Stepwise changes to a minibinder for a Pseudomonas baseplate assembly protein

The target is a baseplate assembly protein from Pseudomonas.

Target sequence: MESLSEQFQKTQGAPVERDGRIFVPMHKIPLRTGRNAFVVRRLACNAPLVPGLRIKAVKGEIEVNGQTHAEVILWADTSPDVVTFDVKAKVSAELRLWNVWRAGDLVQAWVGEAGISVTQAGSVVKLECSGGDVKLNCAALVVEIEPVE

Starting binder sequence: DILEKYKERLKNGILIADKSEVFVIEEKNVKDYEKAKELGRFYYYDLPEGREVEAEIVGYNEEDGLIFARIID

Here is the predicted structure of the unmutated complex.
Amino acid sequence: MESLSEQFQKTQGAPVERDGRIFVPMHKIPLRTGRNAFVVRRLACNAPLVPGLRIKAVKGEIEVNGQTHAEVILWADTSPDVVTFDVKAKVSAELRLWNVWRAGDLVQAWVGEAGISVTQAGSVVKLECSGGDVKLNCAALVVEIEPVE
Amino acid sequence: DILEKYKERLKNGILIADKSEVFVIEEKNVKDYEKAKELGRFYYYDLPEGREVEAEIVGYNEEDGLIFARIID
Repeated sequence: MESLSEQFQKTQGAPVERDGRIFVPMHKIPLRTGRNAFVVRRLACNAPLVPGLRIKAVKGEIEVNGQTHAEVILWADTSPDVVTFDVKAKVSAELRLWNVWRAGDLVQAWVGEAGISVTQAGSVVKLECSGGDVKLNCAALVVEIEPVE
Repeated sequence: DILEKYKERLKNGILIADKSEVFVIEEKNVKDYEKAKELGRFYYYDLPEGREVEAEIVGYNEEDGLIFARIID
């Protein structure tokens, strides 16, 4: 059986159905031009290697802890369970979010059964992320992302 | 375990991604892997950028079927 990583390479990141659920390799959030603010809540971390949520701003910059970057990683072992950040966005900007994990000094993504099941309740987006194991495990990293005023 | 050398960039332990970062890909996901291995480079669909990019091979984990690579375009 093809793994999610194999399927995503074939589909160039288009959604894939597995076991009645839709998986994506990366979740995208469109941004308003100007200032956007978000809160991220890590709800669960059940993985053999430390996971993180990687967030990339396209046509924008992420501001967190007084620093500005195009891309950050919120690691489960070193970041708070609740993180707020701002994004300064140009026209047609978006956030791209996916799970990563550490293997020694290396940050890995999109191998094995890595993938994200996305659900939305109102303005809250829940990402149930499976890491790079041989078995699908959507409890490996669970986060919620919500825009704030 | 912990990427201590990067913690100094952020107070709350948020690691800033290095743009020359080594990434991991499975060898079975590399088109024409034997040729890529001979050349030390291959084309790969980079999901964050949403386009195909060229990468150079910088290492192997043969037991796990993994390749370590770096984007070069």

All structures and changes in binding described here are computational predictions, not experimental observations.

The first variant, D1N/L10F/Y44E, is a poorer predicted binder than the starting design, which serves as the reference. Binder Asp1 and Leu10 have no stable partner beforehand, and Tyr44 only grazes target Gln9. The variant cannot be placed reliably on the target, and these sparse contacts do not explain why.

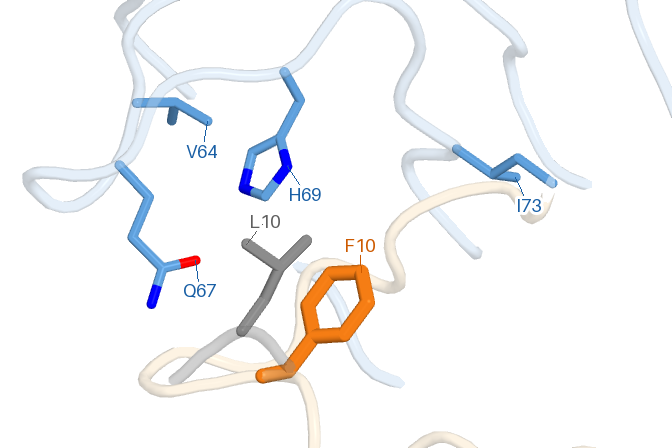
L10F with target Val64, Gln67, His69 and Ile73, showing the old side chain in gray, the new one in orange and target residues in blue. Each close-up shows one of several predicted models, with close polar atoms joined by dashes; the text goes by what most predictions agree on, which may be fewer bonds.

N12A is predicted to be neutral. The binder's loop residue Asn12 only brushes target Asn65, and alanine makes no lasting contact, so there appears to be little to lose. The change is not kept.

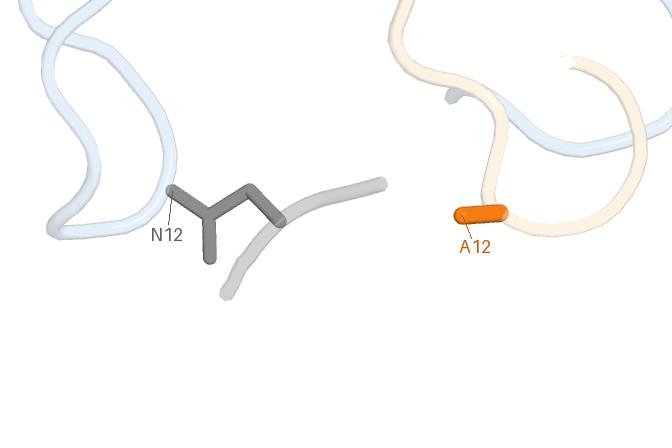
N12A, with the old binder superimposed on the new pose and no target residue near enough to draw.

With L3F, predicted affinity stays about the same. Phe3, in the binder's first helix, reaches target Pro80, where leucine had no regular partner. Other contacts form, but the salt bridge from binder Glu21 to target Arg54 disappears, as does the packing of binder Leu15 against target Ile73. Gains and losses may cancel, and Leu3 stays.

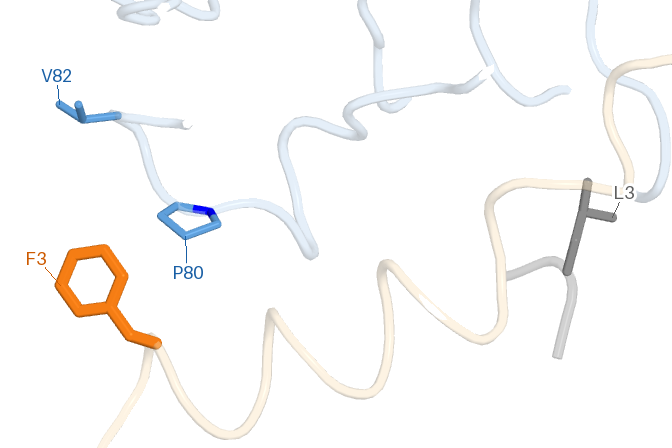
L3F beside target Pro80 and Val82, with the old binder superimposed on the new pose.

V24F is predicted to weaken binding. Val24, on the binder's first strand, rests against target Gln108. With phenylalanine there is no dependable model of the complex, which may mean that a site suited to compact valine has no room for a ring. Valine is retained.

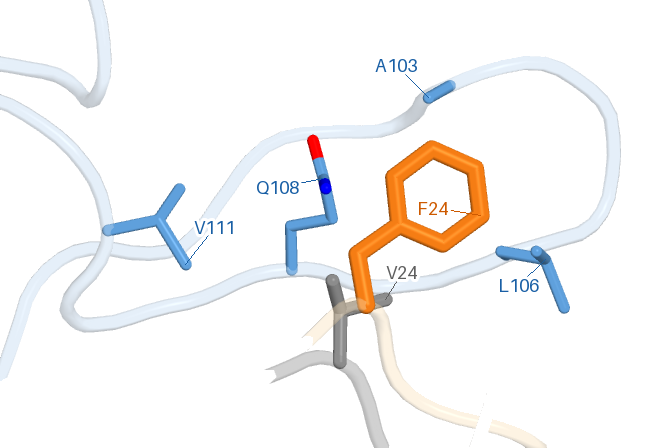
V24F with target Ala103, Leu106, Gln108 and Val111.

Predicted affinity decreases with L3F/L15M/E26I, and the binding mode becomes uncertain. In the reference, the binder's loop residue Leu15 lies against target Ile73 and Trp75. Binder Glu26, on the first strand, hydrogen-bonds to target Ser5 and the backbone of Gly112, which an isoleucine side chain cannot do. Since L3F alone is neutral, suspicion falls on the other two changes, without separating them. None is kept.

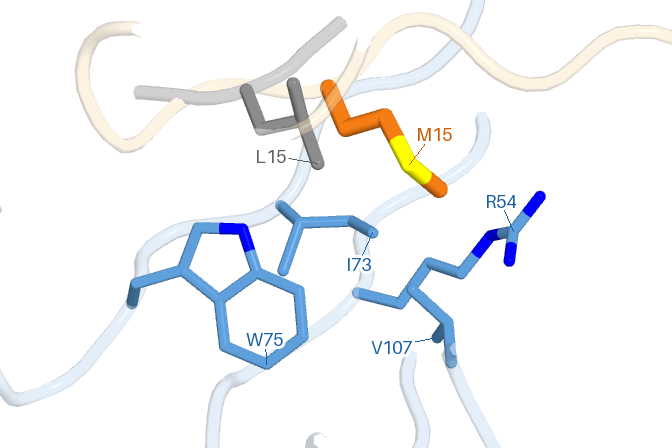
L15M with target Arg54, Ile73, Trp75 and Val107.

The combination L15Y/E26F/L47W is predicted to be deleterious. It removes the hydrogen-bonding carboxylate of binder Glu26 and enlarges both Leu15 and Leu47, a loop residue seated on target Pro25 and Trp110. Lost polar bonds or crowding could be responsible, but no reliable complex emerges to distinguish them. The starting design remains the reference.

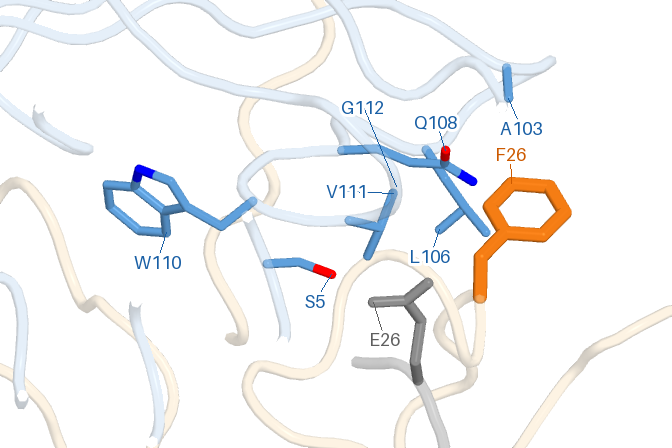
E26F superimposed on the earlier design's pose, with target residues including Ser5, Val111 and Gly112.

A17P is predicted to strengthen binding. In the binder's loop, Ala17 touches target Glu71, whereas Pro17 has no consistent contact. The gains lie elsewhere: binder Tyr6 meets target Pro80, and binder Lys7 and Leu10 meet target Asn65. Proline restricts backbone rotation, so it may act by shaping the loop and repositioning nearby segments. This variant becomes the reference.

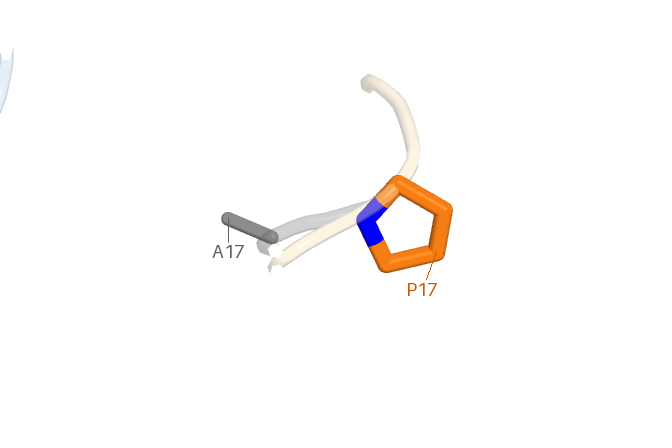
A17P, with the old binder superimposed on the new pose and no target residue within drawing range.

The modelled interaction gets weaker with K7N. Lys7, in the binder's first helix, lies against target Asn65 and forms a backbone hydrogen bond to it. Asn7 also touches and hydrogen-bonds to that residue, so the contacts offer little explanation. Asparagine's lower tendency to form helices is one possible cause. Lysine stays.

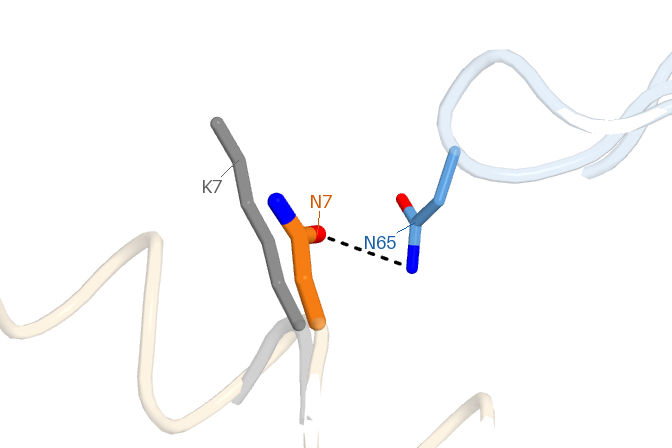
K7N beside target Asn65.

E21T/Y45T causes a large decrease in predicted affinity. In the reference, the binder's loop residue Glu21 forms a salt bridge with target Arg54. Binder Tyr45, on the second strand, leans on target Gln12 and makes a backbone hydrogen bond to Gln9. Threonine supplies neither the charge nor the broad ring, and either loss could matter. The variant has no trustworthy placement and is discarded.

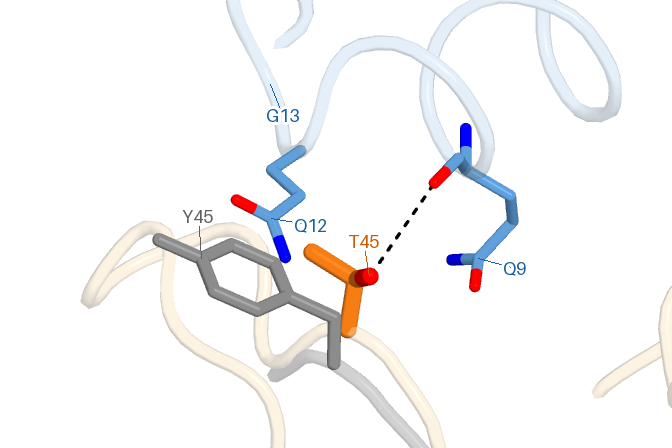
Y45T with target Gln9, Gln12 and Gly13.

The K11I/L15F variant is a far better predicted binder. Both binder loop positions make only glancing contacts in the reference. Now Ile11 lies against target Gln67 and makes a backbone hydrogen bond to Asn65. Binder Phe15 covers target Ile73 and Trp75 and pairs its backbone with that of Ile73, as Leu15 did in the starting design.

The binder also shifts, giving up the contacts gained with A17P and bringing its N-terminus to target Arg102 and Asp105. A phenyl ring plausibly suits the nonpolar surface of Ile73 and Trp75, but neither change is tested alone. Both enter the new reference.

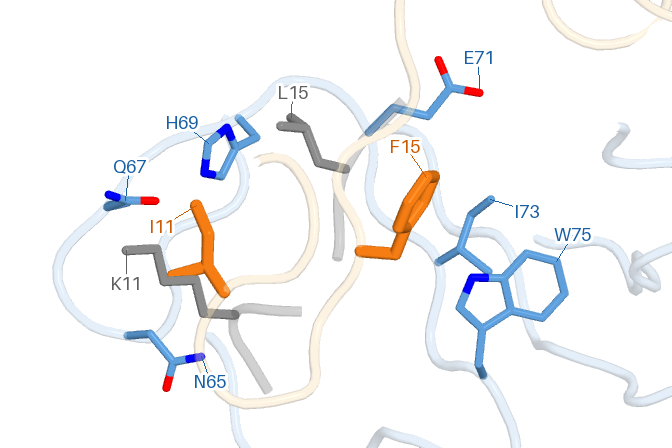
L15F and K11I with target Asn65, Gln67, His69, Glu71, Ile73 and Trp75.

Predicted affinity increases with I2F/P48A/G50E. In the binder's first helix, Ile2 touches target Arg102 and Asp105; Phe2 keeps these neighbors and extends to Trp75, Leu106 and Val107, a hydrophobic surface suited to its ring. The binder's loop residue Ala48 preserves proline's packing against target Trp98 and Trp110 and its backbone bond to Arg96, though not the one to Lys56.

On the binder's third strand, Glu50 reaches target Met26 and forms salt bridges with Lys28 and Arg96, which glycine cannot do, although it also approaches the negative charge of target Glu94. The individual contributions are unresolved, and all three changes pass into the reference.

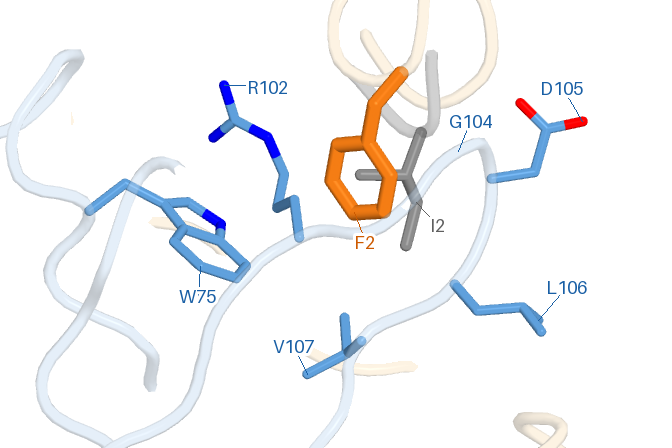
I2F with target Trp75, Arg102, Gly104, Asp105, Leu106 and Val107.

I11H/K28S leaves predicted binding essentially unchanged. Binder His11 still touches target Gln67 but loses the backbone bond to Asn65. In another binder loop, Ser28 replaces lysine's salt bridge to target Glu6 with a hydrogen bond. Each position keeps a partner, which may explain the tolerance. The reference stands.

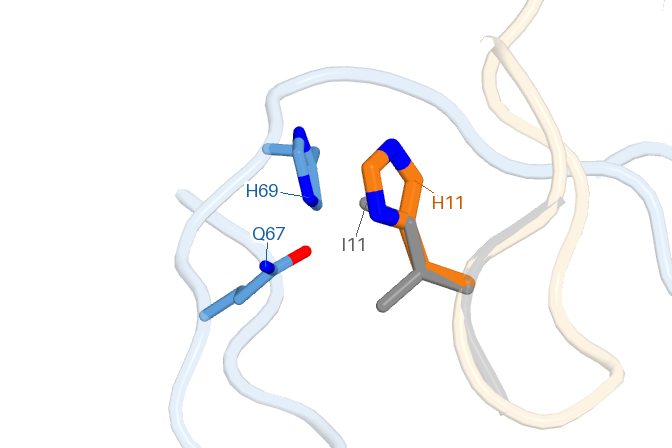
I11H with target Gln67 and His69.

The change L47I is predicted to be neutral. This binder loop position stays against target Pro25 and Trp110 while exchanging target Phe8 for Met26. The hydrophobic site seems to accept either branching pattern in a side chain of this size, and Leu47 is retained.

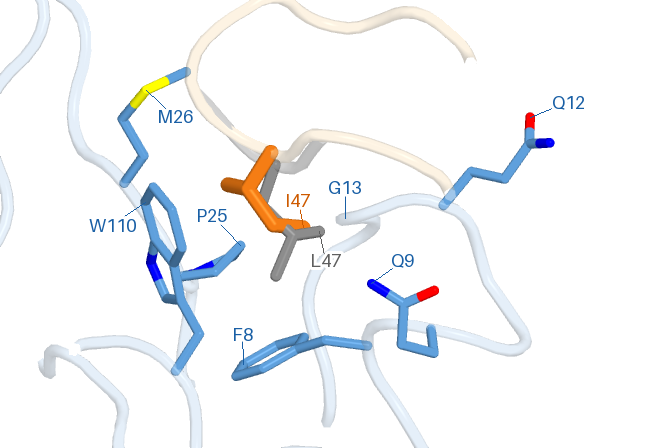
L47I with target residues including Phe8, Pro25, Met26 and Trp110.

Y6H/I16Y/E49Y is predicted to weaken binding. In the binder's loop, Tyr16 keeps isoleucine's contact with target His69 and adds Gln67, Val72 and a hydrogen bond to the Val64 backbone. However, binder His6 loses the hydrogen bond that tyrosine makes from the first helix to the backbone of target Asp105, and binder Tyr49, in a loop, loses glutamate's salt bridge to target Lys56. These polar losses, with others elsewhere, may outweigh the added packing. The variant is set aside.

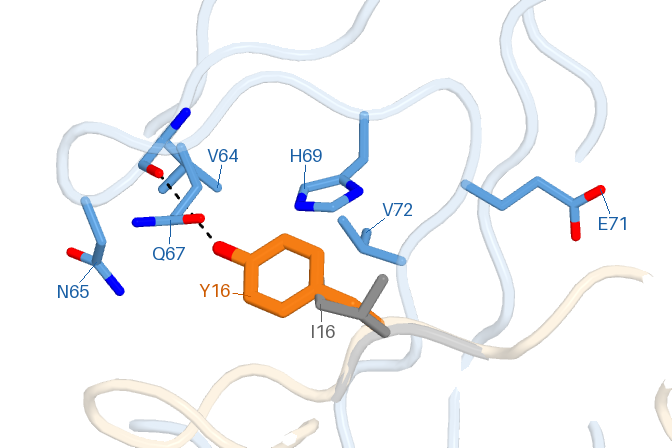
I16Y with target residues including Val64, Gln67, His69 and Val72.

With E50K, the modelled interaction is about as strong as before. Binder Lys50 gives up the salt bridges to target Lys28 and Arg96 but lies along both residues and Met26, exchanging a like-charge encounter with target Glu94 for one with Lys28. Tolerance of a reversed charge suggests that those bridges bring little net benefit. Glu50 stays.

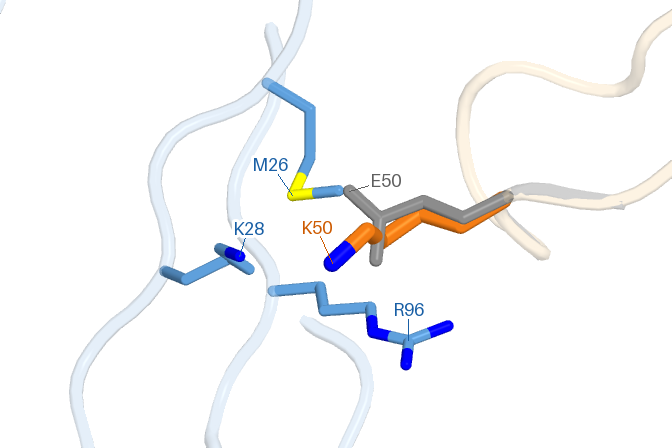
E50K with target Met26, Lys28 and Arg96.

Y45V makes no appreciable difference to predicted affinity. Binder Val45 keeps the backbone bond to target Gln9 and rests against both Gln9 and Gln12, so the ring appears dispensable. This points toward Glu21 as the source of the E21T/Y45T loss, although polar threonine need not behave like valine at position 45. The reference keeps Tyr45.

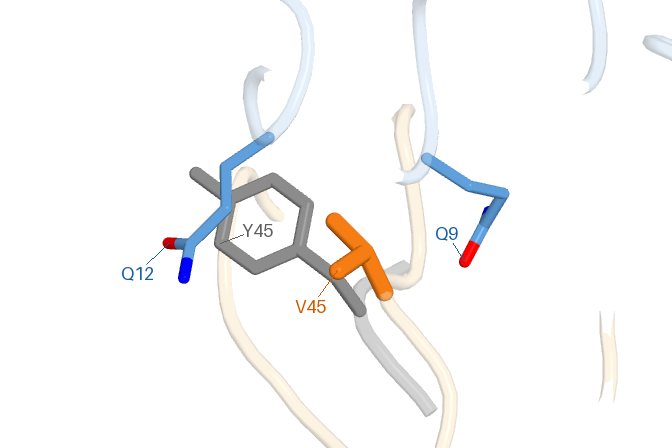
Y45V with target Gln9 and Gln12.

K5E/P17A gives a poorer predicted binder. Lys5, in the binder's first helix, forms a salt bridge with target Asp105, whereas Glu5 shares that residue's charge and loses contact. Binder Pro17 by now sits against target Arg54, Glu71, Val72 and Ile73; alanine loses Arg54 but gains a backbone bond to Glu71. Charge repulsion and a more flexible loop are both plausible causes, the latter consistent with A17P. Neither change is adopted.

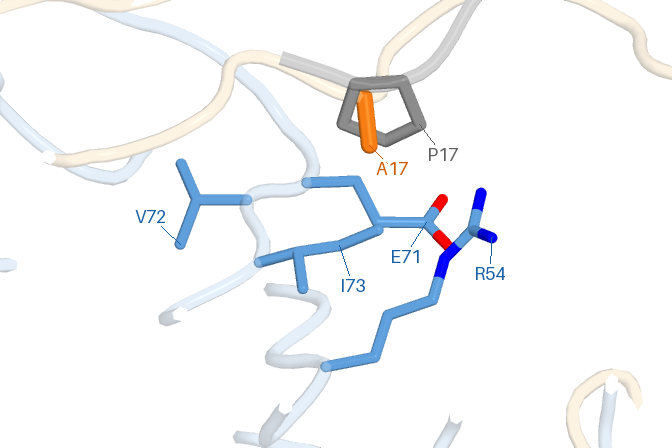
P17A with target Arg54, Glu71, Val72 and Ile73.

The best design overall carries I2F/K11I/L15F/P48A/G50E together with A17P. It is a far better predicted binder than the starting design, and its interface is modelled with confidence.

Final binder sequence: DFLEKYKERLINGIFIPDKSEVFVIEEKNVKDYEKAKELGRFYYYDLAEEREVEAEIVGYNEEDGLIFARIID

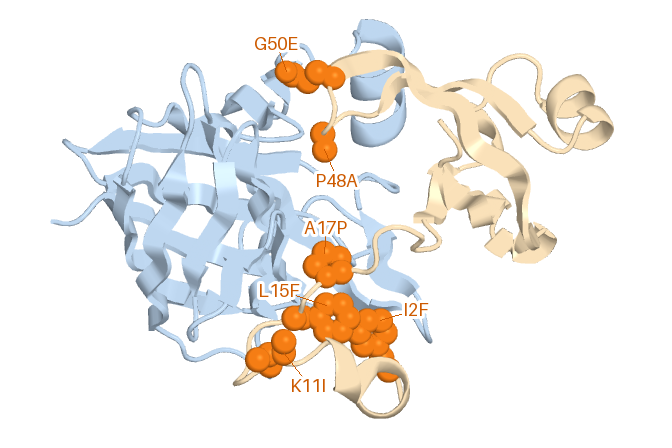
The final complex, with the target in pale blue, the binder in pale orange and side chains that differ from the start as orange spheres.

The predictions favor a binder that covers this target's hydrophobic surfaces with well-fitted nonpolar side chains. Phenylalanines at binder positions 2 and 15 both meet target Trp75, though each was introduced alongside other changes. The loop around Phe15 pairs its backbone with target Ile73, places binder Ile14 against target Val64, Val72 and Leu74, and does better with proline than alanine at position 17. Near target Trp110, either leucine or isoleucine serves at binder position 47, while position 24 prefers valine to phenylalanine.

Around this packing, the favored design keeps complementary polar groups: binder Lys5 and Tyr6 at target Asp105, binder Glu21 at target Arg54, binder Glu26 at target Ser5 and Gly112, and binder Glu49 at target Lys56. The predictions argue against removing these, although the evidence comes from combined changes, and also against asparagine at binder position 7. They allow more freedom at binder positions 11, 28, 45 and 50, where histidine, serine, valine and lysine, respectively, leave predicted affinity about the same.